The starting design was an antibody Fv directed at a restriction endonuclease from Bacillota.

Target sequence: MQEEADAEFNHNDFIQQAKSMVEDAIGHLDPWEMQDLVAGILRAMGYQVRVSPKGPDGGVDILAHKDAFGFEKPVVKVQVKHRKDTSSAPEIQQLLGASPMGGSCIFVATGGFKSTAVKVAQQNDVKLIDLPGLADLLTDWYESLPNETKALIPMKKVYVPFK

Starting design: VH: EVQLVESGGGLVQPGGSLRLSCATSGYTLKQPFIHWVRQAPGKGLEWVASIDRVLEIKNYNQRFKGRFTISLDKSKRTAYLQMNSLRAEDTAVYYCASEEDRLLAYWGQGTLVTVSS VL: DIQMTQSPSSLSASVGDRVTITCRASQSLSYSGKNYLHWYQQKPGKAPKVLISYGSNLQSGVPSRFSGSGSGTDFTLTISSLQPEDFATYYCQHSVPLPWTFGQGTKVEIK

Structure prediction before any mutation:
Amino acid sequence: MQEEADAEFNHNDFIQQAKSMVEDAIGHLDPWEMQDLVAGILRAMGYQVRVSPKGPDGGVDILAHKDAFGFEKPVVKVQVKHRKDTSSAPEIQQLLGASPMGGSCIFVATGGFKSTAVKVAQQNDVKLIDLPGLADLLTDWYESLPNETKALIPMKKVYVPFK
Amino acid sequence: EVQLVESGGGLVQPGGSLRLSCATSGYTLKQPFIHWVRQAPGKGLEWVASIDRVLEIKNYNQRFKGRFTISLDKSKRTAYLQMNSLRAEDTAVYYCASEEDRLLAYWGQGTLVTVSS
Amino acid sequence: DIQMTQSPSSLSASVGDRVTITCRASQSLSYSGKNYLHWYQQKPGKAPKVLISYGSNLQSGVPSRFSGSGSGTDFTLTISSLQPEDFATYYCQHSVPLPWTFGQGTKVEIK
């Protein structure tokens, strides 16, 4: 077992602890806040984004467009599942078939994905994002987030001495 | 700074296939998209496809109707354009370009694809 | 798809002349206070190079004799005093809805 002093000098442990804290903060969001977080990250990446008023188990939670107009083409359909259970292949198929037809798909599941869901997603070019992946996106894009998105998970970068 | 190098062009018969590569370096989060643009000899420029290098969202010009596929190998920092069922009219120089805020700011030197019977 | 029409298709002018190239889009390229219209220069055997972004922004390293103007559907590239190295083909391009399209090009010959 590593001593506490060794843990303080190991930058990988510190980075992993910081990432775990971000994942925990994401985990405390309610489903509405989770959708807003994902939408804000997509906006920071330069997409035009609309959050659907449909319920949590509806077809598509977020529509994103690279088009500056934010209209029908080309569309990115996004589903967000904020729960402990893994997401399944039928859930991926439901997103693929949801209105509007066609377009690209992103499925965000904080509980992760069954292996059959991963296979279906690979075969259909669906981007899968689990909790660690969402935490990475949040930290990578944090400085570009809208202020209201930053307010969901307030964070700041800090410098730590290197040794 | 962003640099792009295309490769994989050459002579191919109609109905054949070819995979182009676009090796990239020097990019930041400000350049999330890679594009393919082509130019037939003596002609203008035509947009082909794009890929988001973070989310891997792909977009295609419908003119190519499933014959061309864009992909990404993040570990090699390389984008690909798989071209199938090639036709004489696909003869062109193929450029890859890196986008910044909807501007095709950085271009490679291009690779020539010749489709000839 | 947005149609981009350049005029003229080619021109010949003397060193020192003022050259004007126009670009007309089939629909507005203005959104959120920006014009998503860009001008490129392409010399034989080379990749296109950005000259003007967003209608009027001169790119770093581009000579000040190049300028862009216009909004909405109508845009203009101007070379105030043509130089021998300006022999090239010039393209306008929009970056609004996909597919992004280019004008057919304007070939500028020095003579």
């Amino acid at each position: 077992m590593q001593e506490e002093a060794d843990a303080e000098f190991n930058h990988n442990d510190f980075i992993q602890q910081a990432k775990s804290m971000v994942e925990d903060a994401i985990g405390h969001l309610d489903p509405w806040e989770m959708q807003d977080l994902v939408a804000g990250i997509l906006r920071a990446m330069g997409y035009q984004v609309r959050v659907s008023p449909k319920g949590p188990d509806g077809g598509v939670d977020i529509l994103a467009h690279k088009d500056a107009f934010g209209f029908e083409k080309p569309v990115v359909k996004v589903q967000v599942k904020h729960r402990k259970d893994t997401s399944s292949a039928p859930e991926i198929q439901q997103l693929l078939g949801a209105s509007p037809m066609g377009g690209s798909c992103i499925f965000v599941a904080t509980g992760g994905f069954k292996s059959t869901a991963v296979k279906v997603a690979q075969q259909n070019d669906v981007k899968l994002i689990d909790l660690p992946g969402l935490a990475d996106l949040l930290t990578d894009w944090y400085e570009s987030l809208p202020n209201e998105t930053k307010a969901l998970i307030p964070m700041k970068k800090v410098y730590v001495p290197f040794k | 700074e962003v640099q792009l190098v295309e490769s994989g062009g050459g002579l191919v018969q109609p109905g054949g296939s070819l995979r182009l590569s676009c090796a990239t370096s020097g990019y930041t989060l400000k350049q999330p998209f890679i594009h393919w643009v082509r130019q037939a000899p003596g002609k203008g420029l035509e947009w082909v496809a794009s890929i988001d290098r973070v989310l891997e969202i792909k977009n295609y010009n419908q003119r190519f109707k499933g014959r061309f596929t864009i992909s990404l190998d993040k570990s090699k920092r390389t984008a690909y354009l798989q071209m199938n069922s090639l036709r004489a009219e696909d003869t062109a120089v193929y450029y890859c370009a890196s986008e910044e805020d909807r501007l095709l700011a950085y271009w490679g030197q291009g690779t020539l694809v010749t489709v000839s019977s | 798809d947005i149609q981009m029409t350049q005029s003229p298709s080619s021109l010949s002018a003397s060193v020192g002349d003022r050259v004007t190239i126009t670009c007309r889009a089939s629909q507005s390229l203005s959104y959120s206070g920006k014009n998503y219209l860009h001008w490129y220069q392409q010399k034989p055997g080379k990749a296109p190079k950005v000259l003007i972004s967003y209608g009027s922004n001169l790119q770093s390293g581009v000579p000040s004799r190049f300028s862009g103007s216009g909004s909405g559907t109508d845009f203009t590239l101007t070379i105030s005093s043509l130089q021998p190295e300006d022999f090239a083909t010039y393209y306008c391009q929009h970056s609004v809805p996909l597919p992004w399209t280019f004008g057919q090009g304007t070939k500028v010959e020095i003579k």

The structures and binding effects described here were all predicted computationally, and none was measured at the bench. Numbering runs sequentially along each chain rather than by an antibody scheme. Binder residues are marked VH or VL, and unmarked residues belong to the target.

The heavy chain made most of the contacts. VH Leu29 rested on helical Asp140 and Trp141, while VH Phe33 lay against Tyr47 and Lys66. In CDR-H2, VH Asp52 hydrogen-bonded to Tyr47, VH Leu55 touched Met45 and Tyr47, and VH Ile57 sat on the strand residues Val76, Ser104 and Ile106. Salt bridges joined VH Glu56 to Lys127, VH Lys58 to Asp125 and VH Glu99 to Lys66. The light chain met loop residues, chiefly Phe69.

A script chose the substitutions, applying each set to the best design so far, called the parent sequence.

## Design 1: VL Y31E

VL Tyr31, in CDR-L1, had packed against Phe69. With glutamate in its place, predicted affinity was higher, and this design became the parent sequence.

VL Glu31 only grazed Gln48 and Ala68. Elsewhere, VH Val54 gained contact with Met45, while VH Arg102 lost its hold on Ala68 and the Lys66 backbone but also escaped the nearby positive charge of Lys66. These mixed changes offered no clear explanation for the gain.

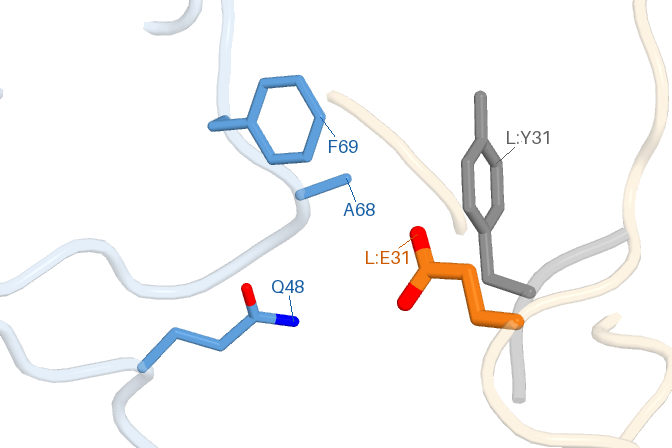
VL Y31E is shown with Gln48, Ala68 and Phe69, with the old side chain in gray, the new one in orange and target residues in blue. Each close-up shows one of several predicted models, with close polar atoms joined by dashes; some don't hold up in repeat predictions, and the text doesn't count them.

## Design 2: VH V54I/VL P97K

VH Val54 in CDR-H2 lay on Met45, and VL Pro97 in CDR-L3 just brushed Asp67. The double substitution was predicted to be advantageous and was carried forward.

VH Ile54 kept Met45 and also reached Trp141, whereas VL Lys97 remained in marginal contact with Asp67. An extra methylene group spanning two hydrophobic helix residues was a plausible source of the gain, although neither substitution was tried alone.

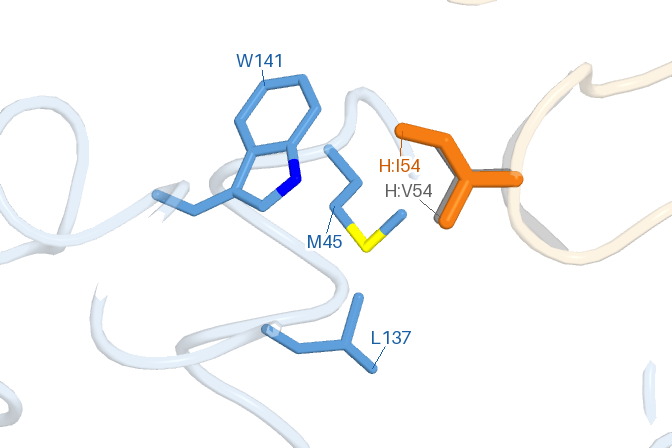
VH V54I is shown with Met45, Leu137 and Trp141.

## Design 3: VH L55E/VL K97M

In the parent sequence, VH Leu55 packed against Met45 and Tyr47, while VL Lys97 hardly met Asp67. This design was predicted to bind far worse and was discarded.

No reliable pose emerged, so its contacts could not be read. The glutamate was the likelier culprit, because burying a carboxylate against nonpolar side chains costs it its hydration. A contribution from VL Met97 could not be excluded.

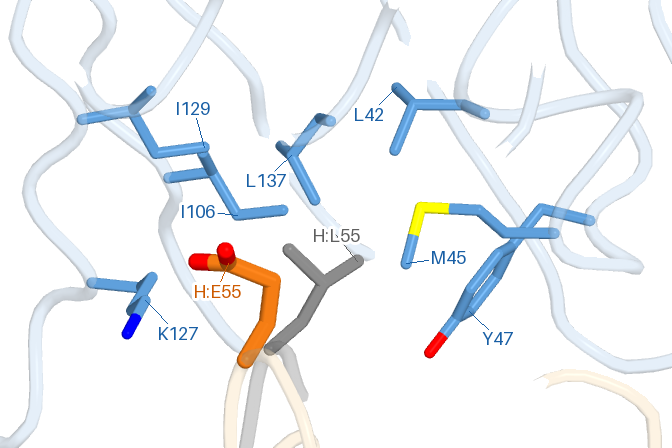
VH L55E is overlaid on the earlier design's pose, amid Leu42, Met45, Tyr47, Ile106 and Lys127.

## Design 4: VH I54E/VL K97S

VH Ile54 spanned Met45 and Trp141, and VL Lys97 lay at the fringe of Asp67. Predicted affinity was lower after their replacement, so the parent sequence stood.

VH Glu54 touched Met45, Leu137 and Trp141 but brought its negative charge close to Asp140. VL Ser97 packed against Asp67 and VL Val96 against Phe69, while VH Leu55 lost Tyr47. Charge repulsion on a hydrophobic patch probably outweighed the added contacts, though the serine's share was unknown.

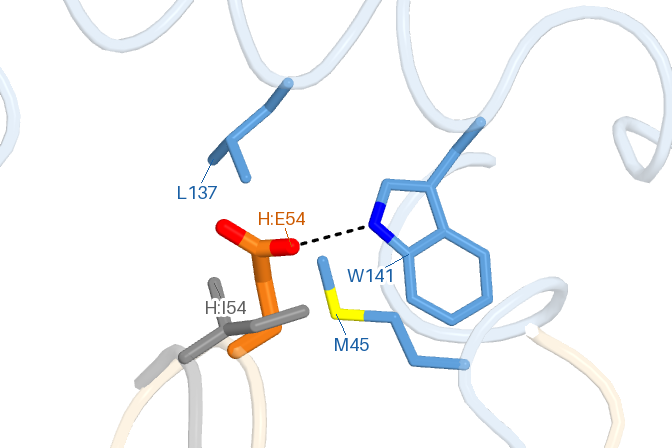
VH I54E is shown with Met45, Leu137 and Trp141.

## Design 5: VH D52N/VL L98A

VH Asp52 hydrogen-bonded to Tyr47, and VL Leu98 in CDR-L3 rested on Lys66 and Pro74. The resulting design was predicted to bind better and became the new parent sequence.

VH Asn52 preserved the hydrogen bond, while the smaller VL Ala98 only skimmed Glu72 and Lys73. VH Arg102 regained its bond to the Lys66 backbone, and VH Leu55 lost contact with Tyr47. A neutral amide may have supplied the same bond at a lower desolvation cost, or the alanine may have let the loops settle closer.

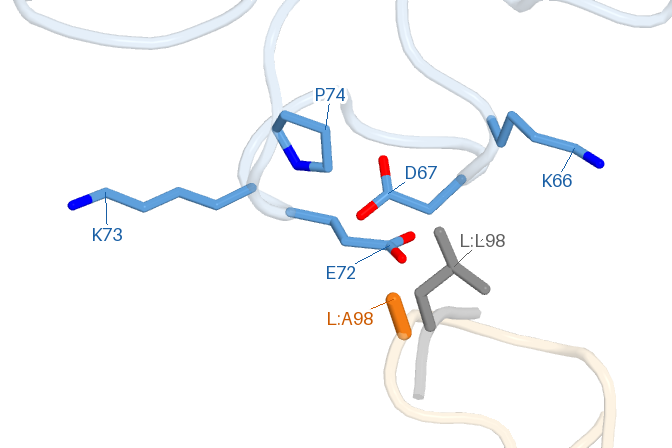
VL L98A is shown with Lys66, Asp67, Glu72, Lys73 and Pro74.

## Design 6: VH F33G/VL V96G

The ring of VH Phe33, in CDR-H1, lay against Tyr47 and Lys66, whereas VL Val96 in CDR-L3 scarcely reached Asp67. Changing both to glycine was predicted to be severely damaging, and neither substitution was kept.

VH Gly33 made no consistent contact, VL Gly96 stayed peripheral, and VH Leu29 came away from Trp141. Removing the aromatic ring probably left a cavity, and the glycines may also have loosened their loops.

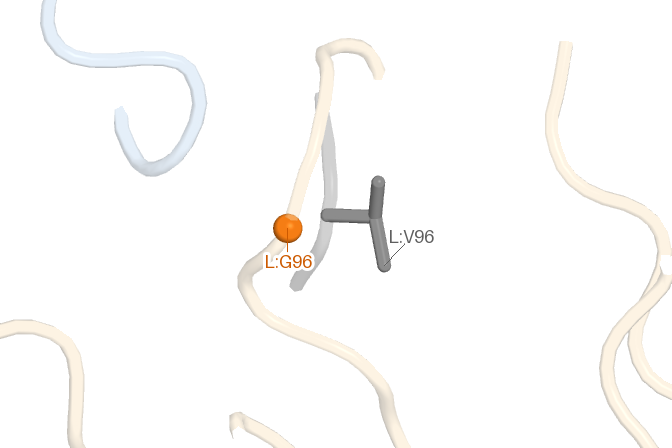
VL V96G is shown with no target residue near enough to be drawn.

## Design 7: VL E31S/VL W100F

VL Glu31 now packed against Ala68, and VL Trp100 in CDR-L3 touched Lys66 only lightly. The pair was predicted to be tolerated, with no clear gain, and the parent sequence was retained.

VL Ser31 and VL Tyr36 both met Phe69, and VL Phe100 stayed at the edge of Lys66. VH Arg102 added a hydrogen bond to the Gly46 backbone. Unless opposing effects cancelled, neither the acid nor the larger ring had been essential.

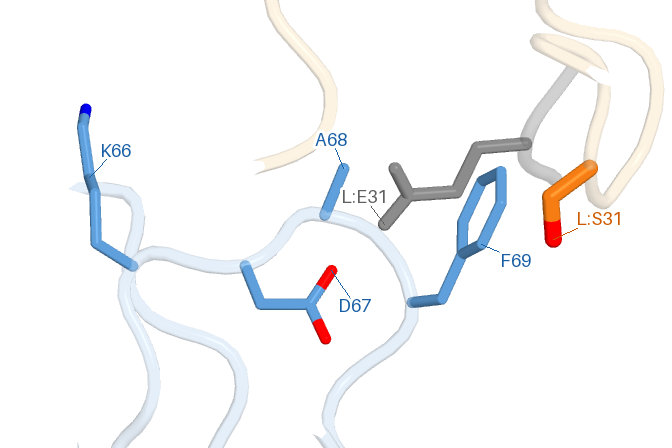
VL E31S is shown with Lys66, Asp67, Ala68 and Phe69.

## Design 8: VH P32M

VH Pro32, in CDR-H1, rested against Trp141. Methionine at this position gave a much lower predicted affinity and was rejected.

VH Met32 touched both Met45 and Trp141, but its surroundings rearranged. VH Tyr27 met Trp141, and VH Leu29 left Asp140 for Ala44 and Met45. The salt bridge from VH Lys58 to Asp125 disappeared, as did the unfavorable proximity of framework VH Lys74 to Lys127. Proline's compact, rigid ring had probably held the loop in register, a role that extra hydrophobic contact could not replace.

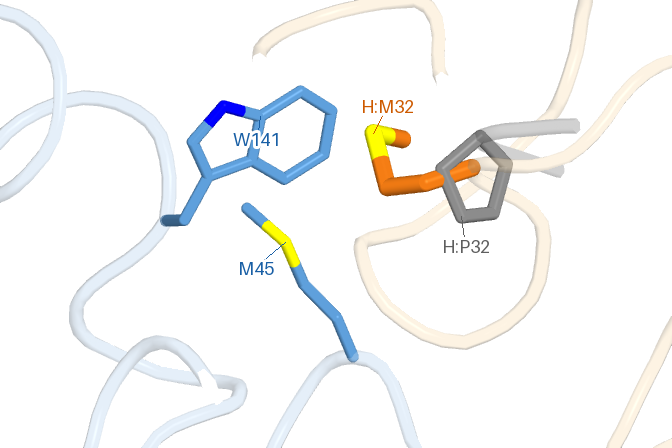
VH P32M is shown with Met45 and Trp141.

## Design 9: VH N59V/VL K97R

VH Asn59 in CDR-H2 lay on Pro74, while VL Lys97 by now contacted Asp67 and Glu72. Predicted affinity was essentially unchanged, and the substitutions were not adopted.

VH Val59 still covered Pro74, VL Arg97 touched Asp67, and VH Leu55 gained Ile106. Both exchanges appeared to preserve what mattered locally: a modest side chain against the proline and a positive charge beside an acidic loop.

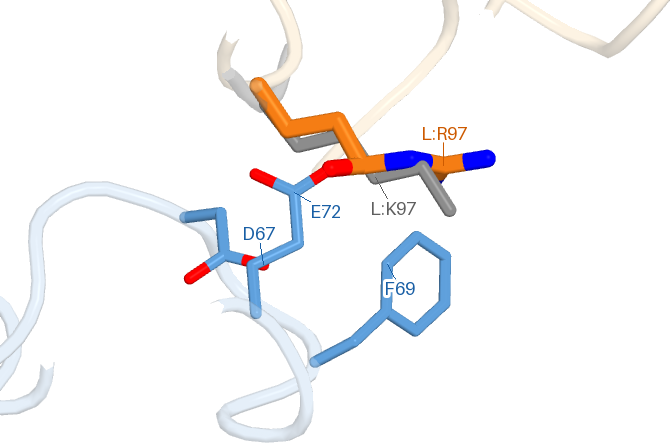
VL K97R is shown with Asp67, Phe69 and Glu72.

## Design 10: VH I57R/VL E31Q

VH Ile57 sat on Val76, Ser104 and Ile106, and VL Glu31 on Ala68. The design was predicted to bind much worse, leaving the parent sequence in place.

The complex could not be modelled with confidence. Since VL position 31 had already accepted quite different side chains, suspicion fell on the arginine, which was long and charged for a largely nonpolar site on the strands.

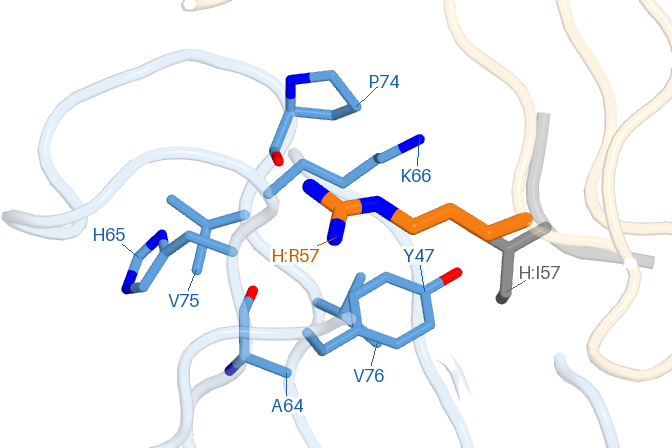
VH I57R is superimposed on the earlier design's pose, near Tyr47, Lys66, Pro74 and Val76.

## Design 11: VL V96A

VL Val96 made only glancing contact with Asp67. Shortening it to alanine was predicted to be tolerated, but brought no advantage and was not carried forward.

VL Ala96 formed a main-chain hydrogen bond with the backbone of Ala68, an interaction that needs no particular side chain. The apparent dispensability of valine pointed further toward VH F33G as the problem in design 6, although glycine is more flexible than alanine.

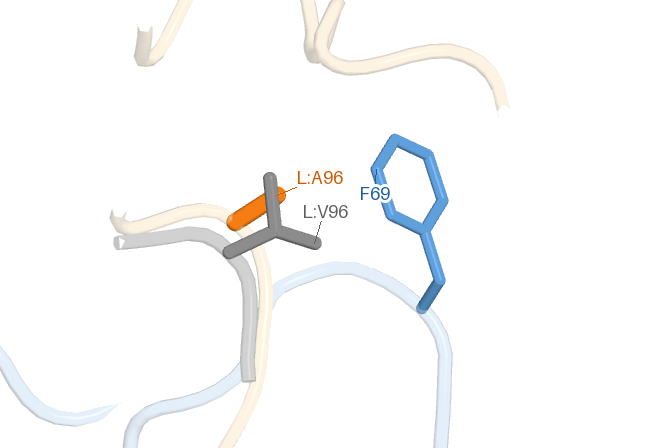
VL V96A is shown with Phe69.

## Design 12: VH P32S/VH L55Q

VH Pro32 contacted Trp141, and VH Leu55 contacted Met45. Replacing both was predicted to be highly damaging, and the design was dropped.

No trustworthy pose was obtained. Serine would have relaxed CDR-H1, and glutamine would have placed a polar amide on a hydrophobic surface. Either explanation agreed with designs 3 and 8, and their contributions could not be separated.

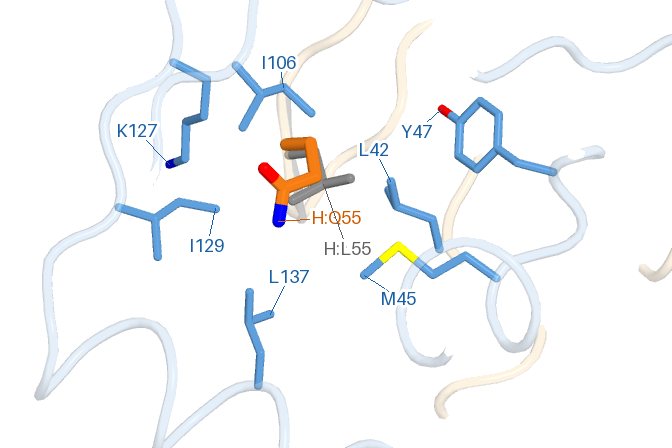
VH L55Q is laid onto the earlier design's pose, amid Leu42, Met45, Tyr47, Ile106 and Ile129.

## Design 13: VH L103V/VL E31Y

VH Leu103, in CDR-H3, had no persistent target contact, while VL Glu31 rested on Ala68. Predicted affinity was higher with the two substitutions, which entered the parent sequence.

The restored VL Tyr31 covered Ala68 and Phe69. VH Val103 remained off the target, but neighboring VH Arg102 gained a hydrogen bond to the Gly46 backbone. Because removing the same tyrosine had helped in design 1, its value may have depended on the intervening changes. Alternatively, the valine may have acted indirectly through the shape of CDR-H3.

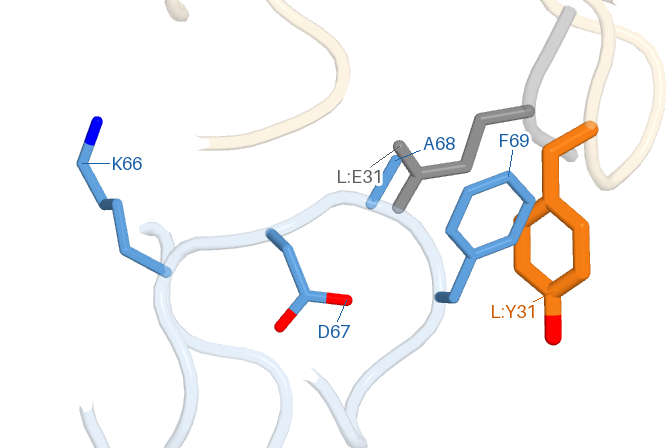
VL E31Y is shown with Lys66, Asp67, Ala68 and Phe69.

## Design 14: VL Y36L

VL Tyr36, in CDR-L1, packed against Ala68. The leucine variant was predicted to bind about as well, and the parent sequence kept its tyrosine.

VL Leu36 made only slight contact with Ala68, suggesting that packing at this position contributed little.

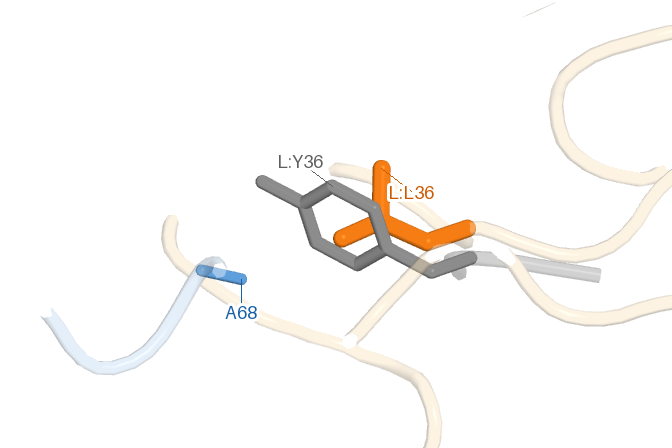
VL Y36L is shown with Ala68.

## Design 15: VH F33M/VL K97P

VH Phe33 lay against Tyr47 and Lys66, and VL Lys97 now formed a salt bridge with Glu72. Predicted affinity was far lower, so both substitutions were set aside.

VH Met33 retained Lys66 but lost Tyr47. VL Pro97 touched Asp67 and Glu72 without pairing charges, and the backbone hydrogen bond between VL Val96 and Ala68 vanished. As in design 6, the result suggested a need for the aromatic ring, though the light-chain losses may also have mattered.

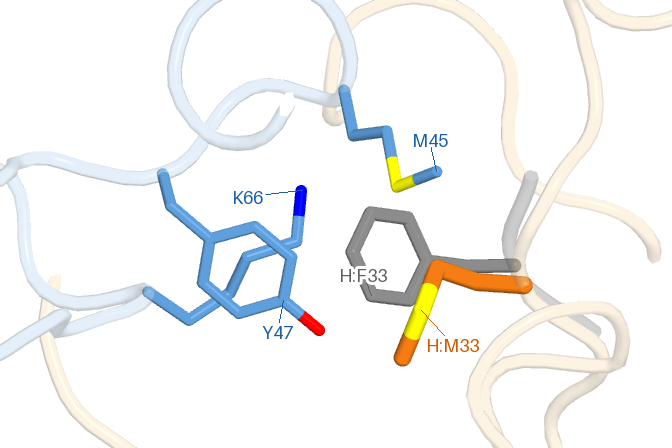
VH F33M is shown with Met45, Tyr47 and Lys66.

## Design 16: VH I57V/VH L104F

VH Ile57 occupied its site on Val76, Ser104 and Ile106, while VH Leu104 in CDR-H3 had no stable target contact. The pair was predicted to be neutral and was not retained.

VH Val57 kept the same partners, and VH Phe104 stayed off the target. VH Leu55 gained Ile106, while VH Arg102 lost its bond to Gly46. The strand site evidently accepted a slightly smaller branched hydrophobe.

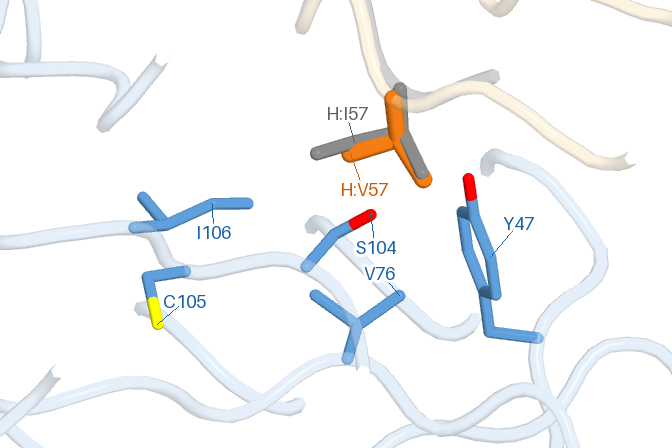
VH I57V is shown with Tyr47, Val76, Ser104, Cys105 and Ile106.

## The final design and the target's preferences

Design 13 was the best overall, with a confidently modelled interface and a predicted affinity far higher than the starting design's. It carried VH D52N/V54I/L103V and VL P97K/L98A, with VL position 31 back to tyrosine.

Final design: VH: EVQLVESGGGLVQPGGSLRLSCATSGYTLKQPFIHWVRQAPGKGLEWVASINRILEIKNYNQRFKGRFTISLDKSKRTAYLQMNSLRAEDTAVYYCASEEDRVLAYWGQGTLVTVSS VL: DIQMTQSPSSLSASVGDRVTITCRASQSLSYSGKNYLHWYQQKPGKAPKVLISYGSNLQSGVPSRFSGSGSGTDFTLTISSLQPEDFATYYCQHSVKAPWTFGQGTKVEIK

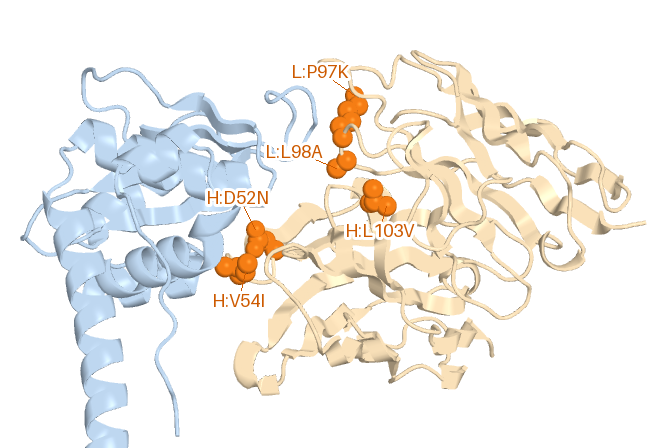
The final complex is shown with the target in pale blue, the binder in pale orange and side chains that differ from the start as orange spheres.

The predictions favored a hydrophobic core supplied by the heavy chain: VH Ile54 across Met45 and Trp141, VH Leu55 on Met45, and isoleucine or valine at VH position 57 over Val76, Ser104 and Ile106. They also favored rigid VH Pro32 against Trp141 and aromatic VH Phe33 against Tyr47 and Lys66. Only the proline was probed alone, so the other preferences were inferred from paired substitutions.

Around this core, the best model used neutral VH Asn52 to hydrogen-bond to Tyr47, a positive VL Lys97 beside Glu72 and a small VL Ala98. The salt bridges to Lys66, Asp125 and Lys127 were retained, but their binder residues were never varied. VH position 59 and VL positions 31, 36, 96 and 100 appeared more permissive. The changes to avoid, according to the predictions, were charge at VH positions 54, 55 or 57, a polar amide at VH position 55, and loss of VH Pro32 or VH Phe33.